The binder covered a surface made up of the target's N-terminal tail, a loop running between two helices, parts of those helices and a spot near the C-terminus. This surface mixed hydrophobic side chains with charged groups and exposed backbone. The target was a GntR family transcriptional regulator from Micrococcales, and the binder was a nanobody, numbered here sequentially rather than by an antibody scheme. Every structure, and every gain or loss described, came from computation rather than measurement.

Target sequence: MSTQISVDLEAATAPYEQIRSQIAALINLGELAPGNRLPTVRALATDLGVAAGTVARAYKELEAEGLISSRRRAGTVVSERPGSADT

Starting nanobody: QVQLQESGGGLEQAGDSLRLSCAASGLTLILYGMGWFRQAPGKEREFVAYIDSGDGSTYYTNSVKGRFTISRDNAKNTVYLQMNSLKPEDTAVYYCARLRGNYYATYTEGYAYWGQGTQVTVSS

Predicted complex (target, then binder):
């Protein structure tokens, strides 16, 4: 398992879902820890060779899942994911 | 597999410049904070410079501010340390490393993956 992400434009899975699932996996494995900043949508899109809207959609879905959040001064960061709190 | 490989070290004279490279494989560099550390003989590994994953903010230890510059080239998946106005006290093995996240970037314990190091020797 590498800590890199990539997009296969010929795959059946949509590019935004490929990005979403790979970032989610890195977060769940602890390779991207809470408080890690993510690159801007534009910067990651350039790095992956995809449209900015593709990355924007992936980030929006990750945020909806609670895995990342937008912070006014810090940009987009990996969310705090405490262990199950059964109190 | 994550690998970090430093290069560009050598023997320099005081006042010279040198550029170190850290080539990364098995990671997408733009996602991670990256740091440079150095270790002189008989000393602990000490923080030199850091570049953040988000906006690319940089931080330096006081002894190198104004002389050293950390940067990265995401297309080449490579981090650089430009070292200007070298001094004999800069003599050390230089290491690059990937931050684990949610740790202070100046502490070695905050880093997950380390290169093998490149020797920089500065004579007077």
């Amino acid at each position: 398992m590498s800590t890199q992400i990539s997009v296969d434009l010929e795959a059946a899975t949509a590019p935004y879902e490929q990005i979403r699932s790979q970032i989610a996996a890195l977060i769940n494995l602890g390779e991207l820890a809470p408080g890690n900043r993510l690159p801007t949508v534009r910067a990651l899109a350039t790095d992956l060779g995809v449209a900015a809207g593709t990355v924007a959609r992936a980030y929006k879905e990750l945020e909806a899942e609670g895995l990342i959040s937008s912070r006014r001064r810090a940009g987009t960061v990996v969310s705090e994911r405490p262990g199950s709190a059964d109190t | 597999q994550v690998q970090l490989q430093e290069s560009g070290g050598g023997l320099e004279q005081a006042g010279d410049s040198l550029r170190l490279s850290c080539a990364a494989s098995g990671l997408t560099l733009i996602l991670y904070g990256m740091g440079w550390f150095r270790q002189a003989p008989g000393k602990e590994r000490e923080f030199v410079a850091y570049i953040d994953s988000g906006d690319g903010s940089t931080y330096y230890t006081n002894s190198v501010k104004g002389r050293f510059t950390i940067s990265r080239d995401n297309a080449k998946n490579t981090v650089y340390l430009q070292m200007n106005s070298l001094k004999p006290e800069d003599t050390a093995v230089y290491y690059c490393a990937r931050l684990r996240g949610n740790y202070y970037a100046t502490y070695t314990e905050g880093y997950a993956y380390w290169g093998q190091g490149t020797q920089v020797t500065v004579s007077s």

Each variant was compared with the parent sequence, meaning the best design up to that point. All swaps were in the nanobody, whose three binding loops are called CDR1, CDR2 and CDR3.

## Positions 53 and 54

Asparagine in place of Ser53 and valine in place of Gly54, both in CDR2, were predicted to be advantageous. Asn53 kept serine's hydrogen bond to the backbone of target Arg37. Valine rested against that arginine, which glycine had only grazed, and the added nonpolar contact may explain the gain. Although the binder's Tyr32 lost a hydrogen bond to the backbone of target Thr3, this variant became the parent sequence.

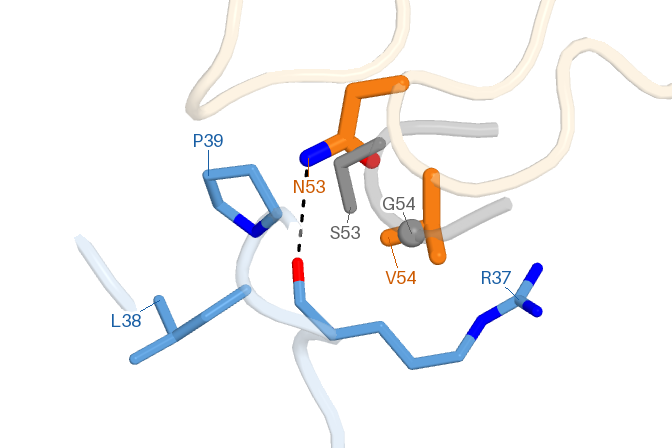
Asparagine in place of Ser53 and valine in place of Gly54, with old side chains in gray, new ones in orange and target Arg37, Leu38 and Pro39 in blue. Each close-up shows one of several predicted models, with close polar atoms joined by dashes; the description keeps to bonds found in a majority of the models.

## Positions 32 and 101

Leucine in place of Tyr32 (CDR1), with serine in place of Gly101 (CDR3), was predicted to be severely damaging. The tyrosine had lain against target Leu32, while the glycine had skimmed target Asn36. The variant could not be placed reliably on the target, so its new contacts were unknown, and it was discarded.

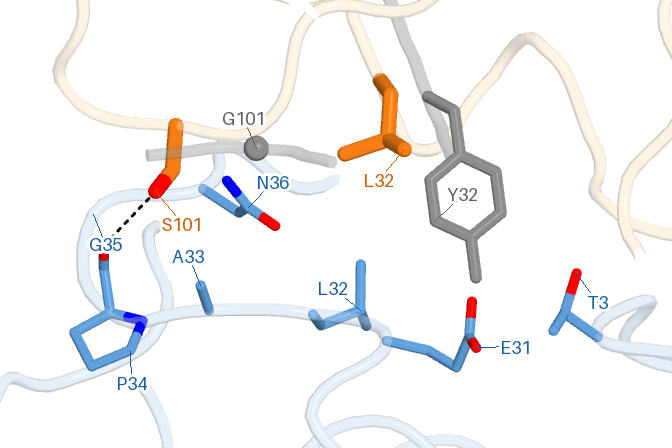
Leucine in place of Tyr32 and serine in place of Gly101, near target Glu31, Leu32 and Asn36.

## Positions 30 and 113

A variant with methionine in place of Ile30 (CDR1) and leucine in place of Tyr113 (CDR3) was predicted to suffer heavy damage and was dropped. No dependable binding mode emerged. Isoleucine had nestled among target Pro39, Ala43, Leu44 and Asp47, a patch that flexible methionine might fit less well. Leucine, meanwhile, lacked the hydroxyl with which Tyr113 had hydrogen-bonded to target Glu31.

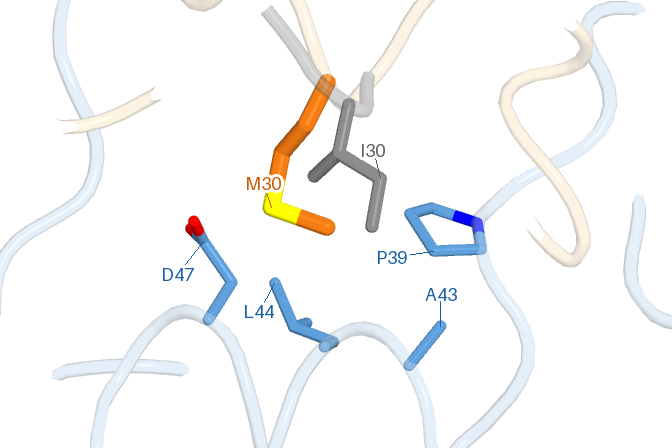
Methionine in place of Ile30, beside target Pro39, Ala43, Leu44 and Asp47.

## Positions 55, 103 and 113

Serine in place of Asp55 (CDR2), phenylalanine in place of Tyr103 (CDR3) and methionine in place of Tyr113 were together predicted to be highly damaging. The swaps removed the groups behind a salt bridge to target Arg37 and the hydrogen bond to target Glu31; Tyr103 had made no lasting contact. The modelled complex became uncertain, and the parent sequence stood.

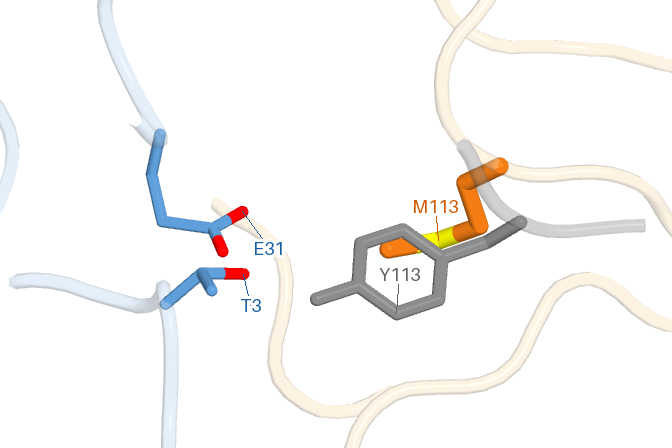
Methionine in place of Tyr113, with target Thr3 and Glu31.

## Positions 26 and 101

For tyrosine in place of Gly26 (CDR1) and phenylalanine in place of Gly101, the prediction was again severely damaging. The backbone of Gly26 had hydrogen-bonded to target Ser2 and Thr3. Large rings at either glycine may have crowded the interface or restricted the loop's shape, but the rejected variant gave no trustworthy structure to confirm this.

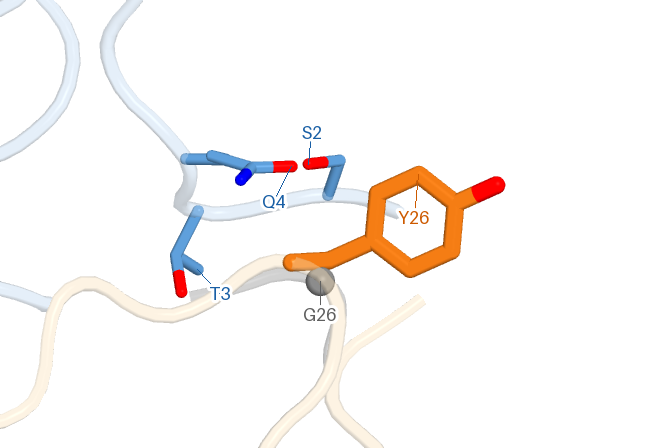
Tyrosine in place of Gly26 near target Ser2, Thr3 and Gln4, with the variant overlaid on the parent sequence's pose.

## Positions 32 and 113

Asparagine in place of Tyr32, combined with histidine in place of Tyr113, was predicted to be very damaging and was not retained. The variant's position on the target was unresolved. Asparagine offered little nonpolar surface for target Leu32, and histidine, though able to hydrogen-bond, may have been too short to reach target Glu31 as tyrosine had.

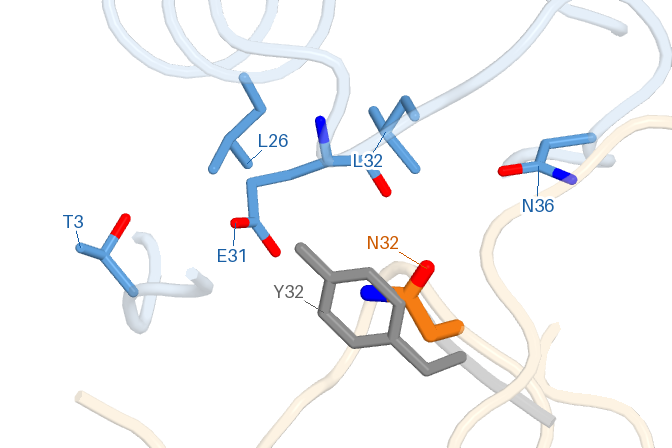
Asparagine in place of Tyr32, with target Leu26, Glu31 and Leu32.

## Positions 30, 54 and 98

Arginine in place of Ile30, leucine in place of Val54 and leucine in place of Arg98 (CDR3) proved strongly damaging in the prediction, leaving no credible complex. The swaps put a charge at the largely hydrophobic patch around target Pro39, enlarged the side chain against target Arg37 and removed a salt bridge to target Glu31. Any of these could have contributed, and none was kept.

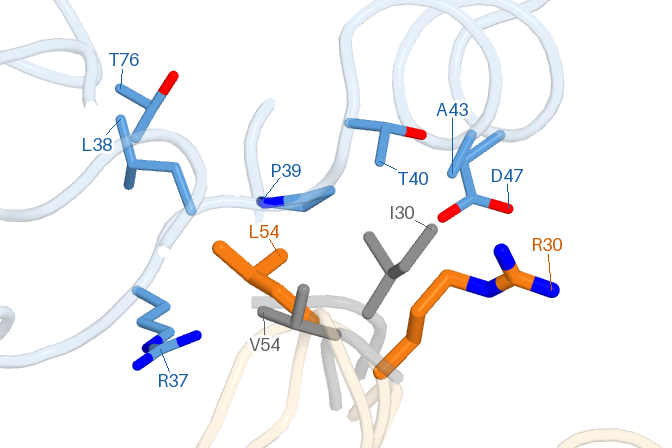
Arginine in place of Ile30 and leucine in place of Val54, near target Arg37, Pro39, Ala43 and Asp47.

## Positions 102 and 104

In CDR3, arginine in place of Asn102 and aspartate in place of Tyr104 were predicted to be advantageous. Asparagine had hydrogen-bonded to the backbone of target Pro34. The longer, positively charged arginine instead leaned on that proline and formed a salt bridge with target Glu80. This plausibly drove the gain, since position 104 had no persistent contact before or after, but the swaps were not tested separately. Both entered the parent sequence.

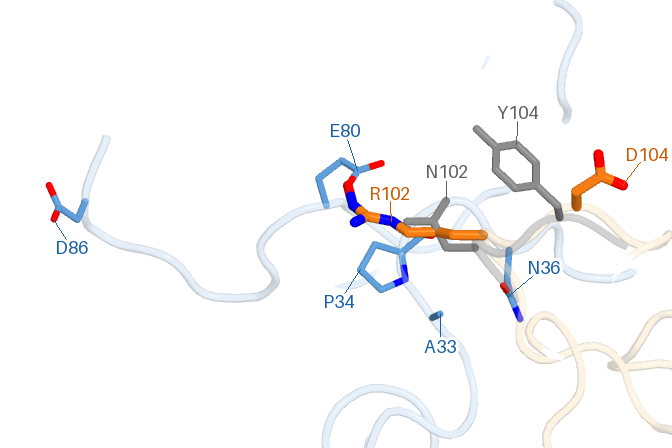
Arginine in place of Asn102 and aspartate in place of Tyr104, with target Pro34, Asn36 and Glu80.

## Positions 30 and 32

Pairing tyrosine in place of Ile30 with methionine in place of Tyr32 was predicted to be severely damaging. Isoleucine had sat against target Pro39, Ala43 and Asp47, where a ring may have been too bulky. In this parent sequence Tyr32 had contacted target Thr3 and Leu32 and hydrogen-bonded to the backbone of target Glu31, a role methionine was poorly equipped for. The variant had no well-defined placement and was set aside.

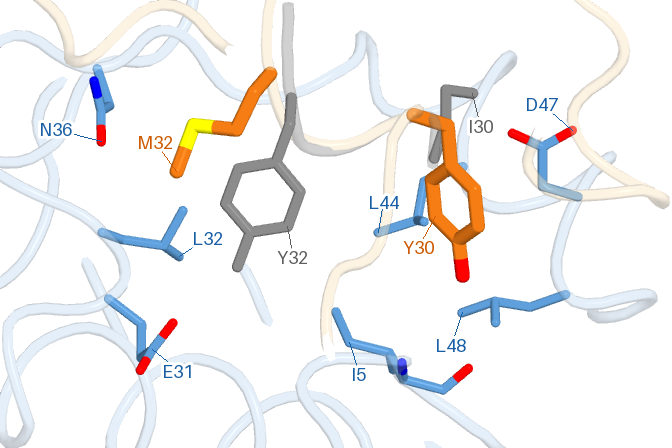
Tyrosine in place of Ile30 and methionine in place of Tyr32, near target Glu31, Leu32, Leu44 and Asp47.

## Positions 27, 32 and 53

Isoleucine in place of Leu27 (CDR1), glutamine in place of Tyr32 and tyrosine in place of Asn53 made a highly damaging combination in the prediction. Leu27 had touched target Thr3, Tyr32 had supplied an aromatic face to target Leu32, and compact Asn53 had bonded to the backbone of target Arg37. Without a reliable complex, the cause could not be narrowed down, and the parent sequence remained.

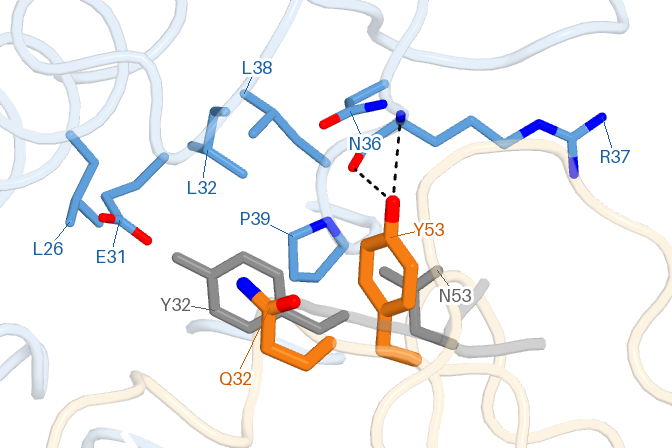
Glutamine in place of Tyr32 and tyrosine in place of Asn53, with target Glu31, Leu32 and Arg37.

## Positions 99 and 105

Histidine in place of Leu99 and proline in place of Ala105, both in CDR3, were predicted to be advantageous and were carried forward. Neither position consistently touched the target before or after, so direct contacts did not explain the gain. Elsewhere, the backbone of binder Arg100 gained a hydrogen bond to target Asn36, while binder Leu27 eased away from target Thr3. Proline restricts backbone motion, so a change in loop shape was one possibility.

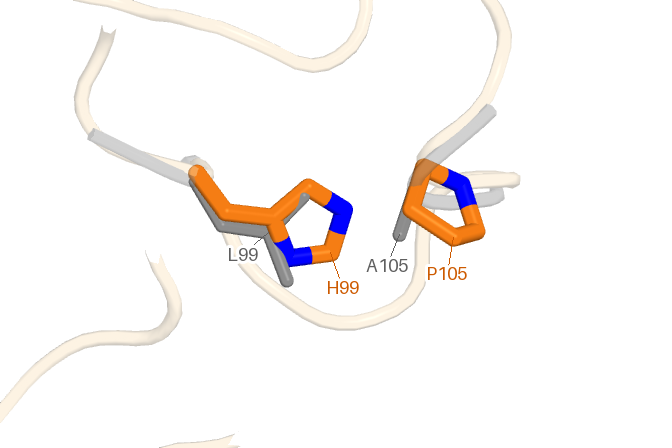
Histidine in place of Leu99 and proline in place of Ala105, with no target residue near enough to be drawn.

## Positions 27, 33 and 109

With methionine in place of Leu27, alanine in place of Gly33 (CDR1) and serine in place of Glu109 (CDR3), the predicted effect was advantageous. Leucine had only brushed target Thr3 and Gln4, whereas Met27 hydrogen-bonded to Gln4 through its backbone. Positions 33 and 109 still made no regular contact. Binder Leu31 also came to rest on target Leu32, and binder Arg100 lost its bond to target Asn36. CDR1 may have settled more snugly, and all three swaps joined the parent sequence.

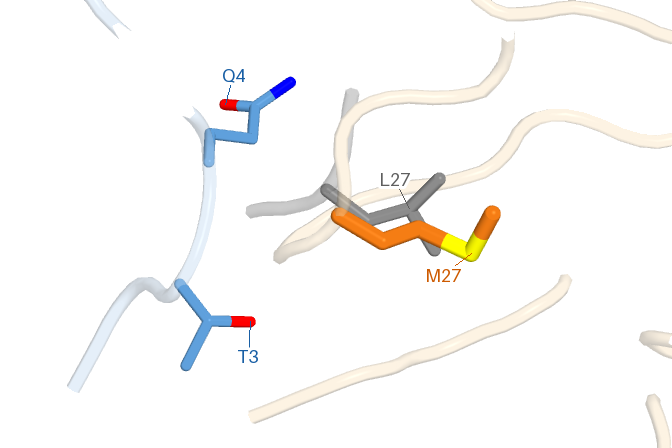
Methionine in place of Leu27, beside target Thr3 and Gln4.

## Positions 53 and 98

Glutamine in place of Asn53, with asparagine in place of Arg98, was predicted to be strongly damaging and was rejected. Gln53 preserved the hydrogen bond to the backbone of target Arg37. Short, neutral Asn98, however, lost arginine's salt bridge and hydrogen bond to target Glu31, making it the likelier cause. Contacts along the target's tail also rearranged, and binder Leu31 slipped off target Leu32.

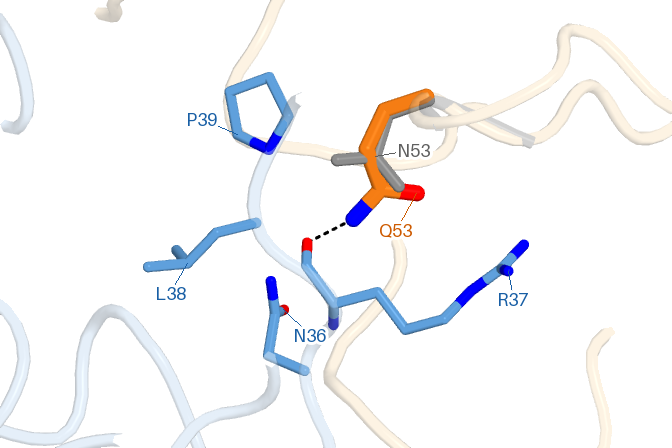
Glutamine in place of Asn53, with target Asn36, Arg37, Leu38 and Pro39.

## Positions 28 and 53

Heavy damage was predicted for isoleucine in place of Thr28 (CDR1) together with tyrosine in place of Asn53. Isoleucine kept threonine's branching but lacked a hydroxyl for bonding to the backbone of target Ile5. Tyrosine may have been too large for asparagine's place at the backbone of target Arg37. No convincing binding mode remained, and neither swap was adopted.

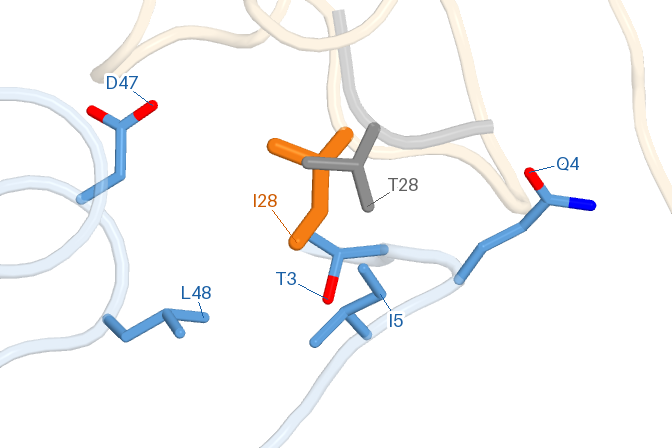
Isoleucine in place of Thr28, near target Thr3, Gln4 and Ile5.

## Positions 26 and 32

Serine in place of Gly26 and aspartate in place of Tyr32 were predicted to be very damaging, and the variant, which could not be positioned with confidence, was dropped. Even a small side chain may have disturbed the glycine's backbone bond to target Thr3. Aspartate also brought a negative charge to where tyrosine had lain against target Leu32 and the acidic Glu31.

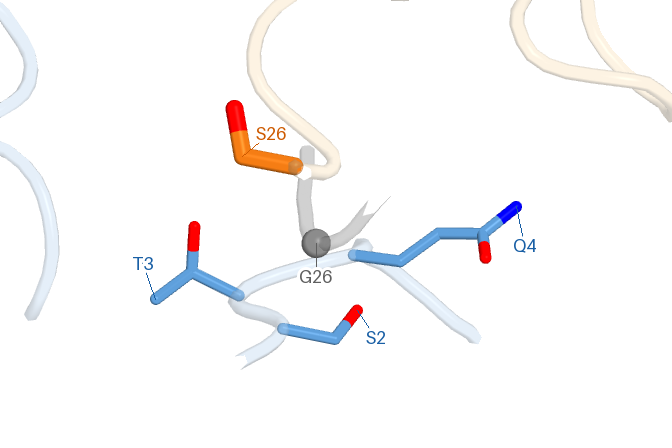
Serine in place of Gly26, with target Ser2, Thr3 and Gln4.

## Positions 32 and 101 revisited

The prediction for methionine in place of Tyr32 and histidine in place of Gly101 was severely damaging, so the parent sequence was kept. Methionine lacked the ring and hydroxyl that had engaged target Glu31 and Leu32, and histidine added bulk near target Asn36. The arrangement of the complex was too uncertain to tell which mattered more.

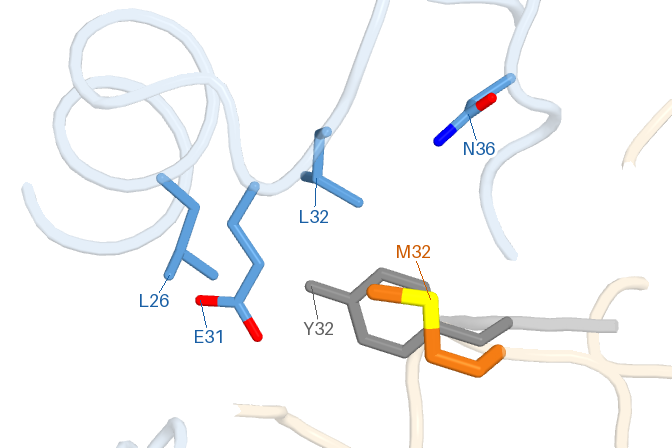
Methionine in place of Tyr32, near target Leu26, Glu31, Leu32 and Asn36.

## The resulting design and the target's preferences

The best design combined the swaps to Met27, Ala33, Asn53, Val54, His99, Arg102, Asp104, Pro105 and Ser109. It was predicted to be far better than the starting nanobody, with a confidently modelled interface.

Final nanobody: QVQLQESGGGLEQAGDSLRLSCAASGMTLILYAMGWFRQAPGKEREFVAYIDNVDGSTYYTNSVKGRFTISRDNAKNTVYLQMNSLKPEDTAVYYCARHRGRYDPTYTSGYAYWGQGTQVTVSS

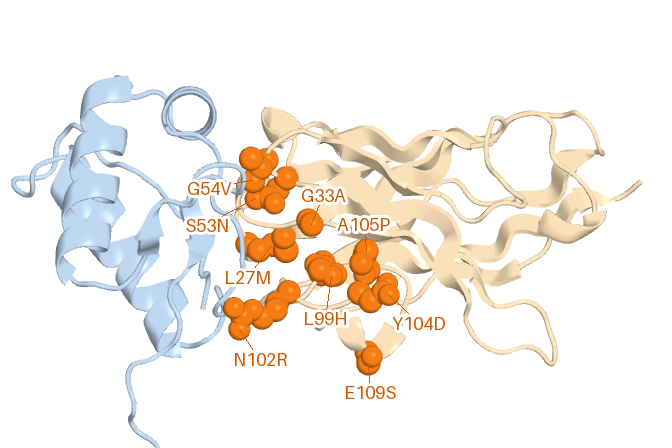
The final complex, with the target in pale blue, the binder in pale orange and side chains differing from the start as orange spheres.

The predictions favored a binder that hydrogen-bonded along the target's tail through Gln1, Gly26, Met27 and Thr28, and covered the hydrophobic surface around target Pro39 with aliphatic Ile30 and Leu31. They also favored matching charges: binder Arg98 with target Glu31, Arg102 with target Glu80, and Asp52 with target Arg37. That arginine further suited a compact hydrogen-bonding residue at binder position 53 and a small nonpolar one at 54. Binder Tyr32 and Tyr113 supplied rings and hydrogen bonds around target Glu31.

Because swaps always came in groups, the cautions applied to combinations rather than to proven single causes. The predictions disfavored every variant that replaced either of those tyrosines, altered Ile30 or Thr28, removed the charge of Arg98 or Asp55, enlarged Asn53, or added a side chain at Gly26 or Gly101.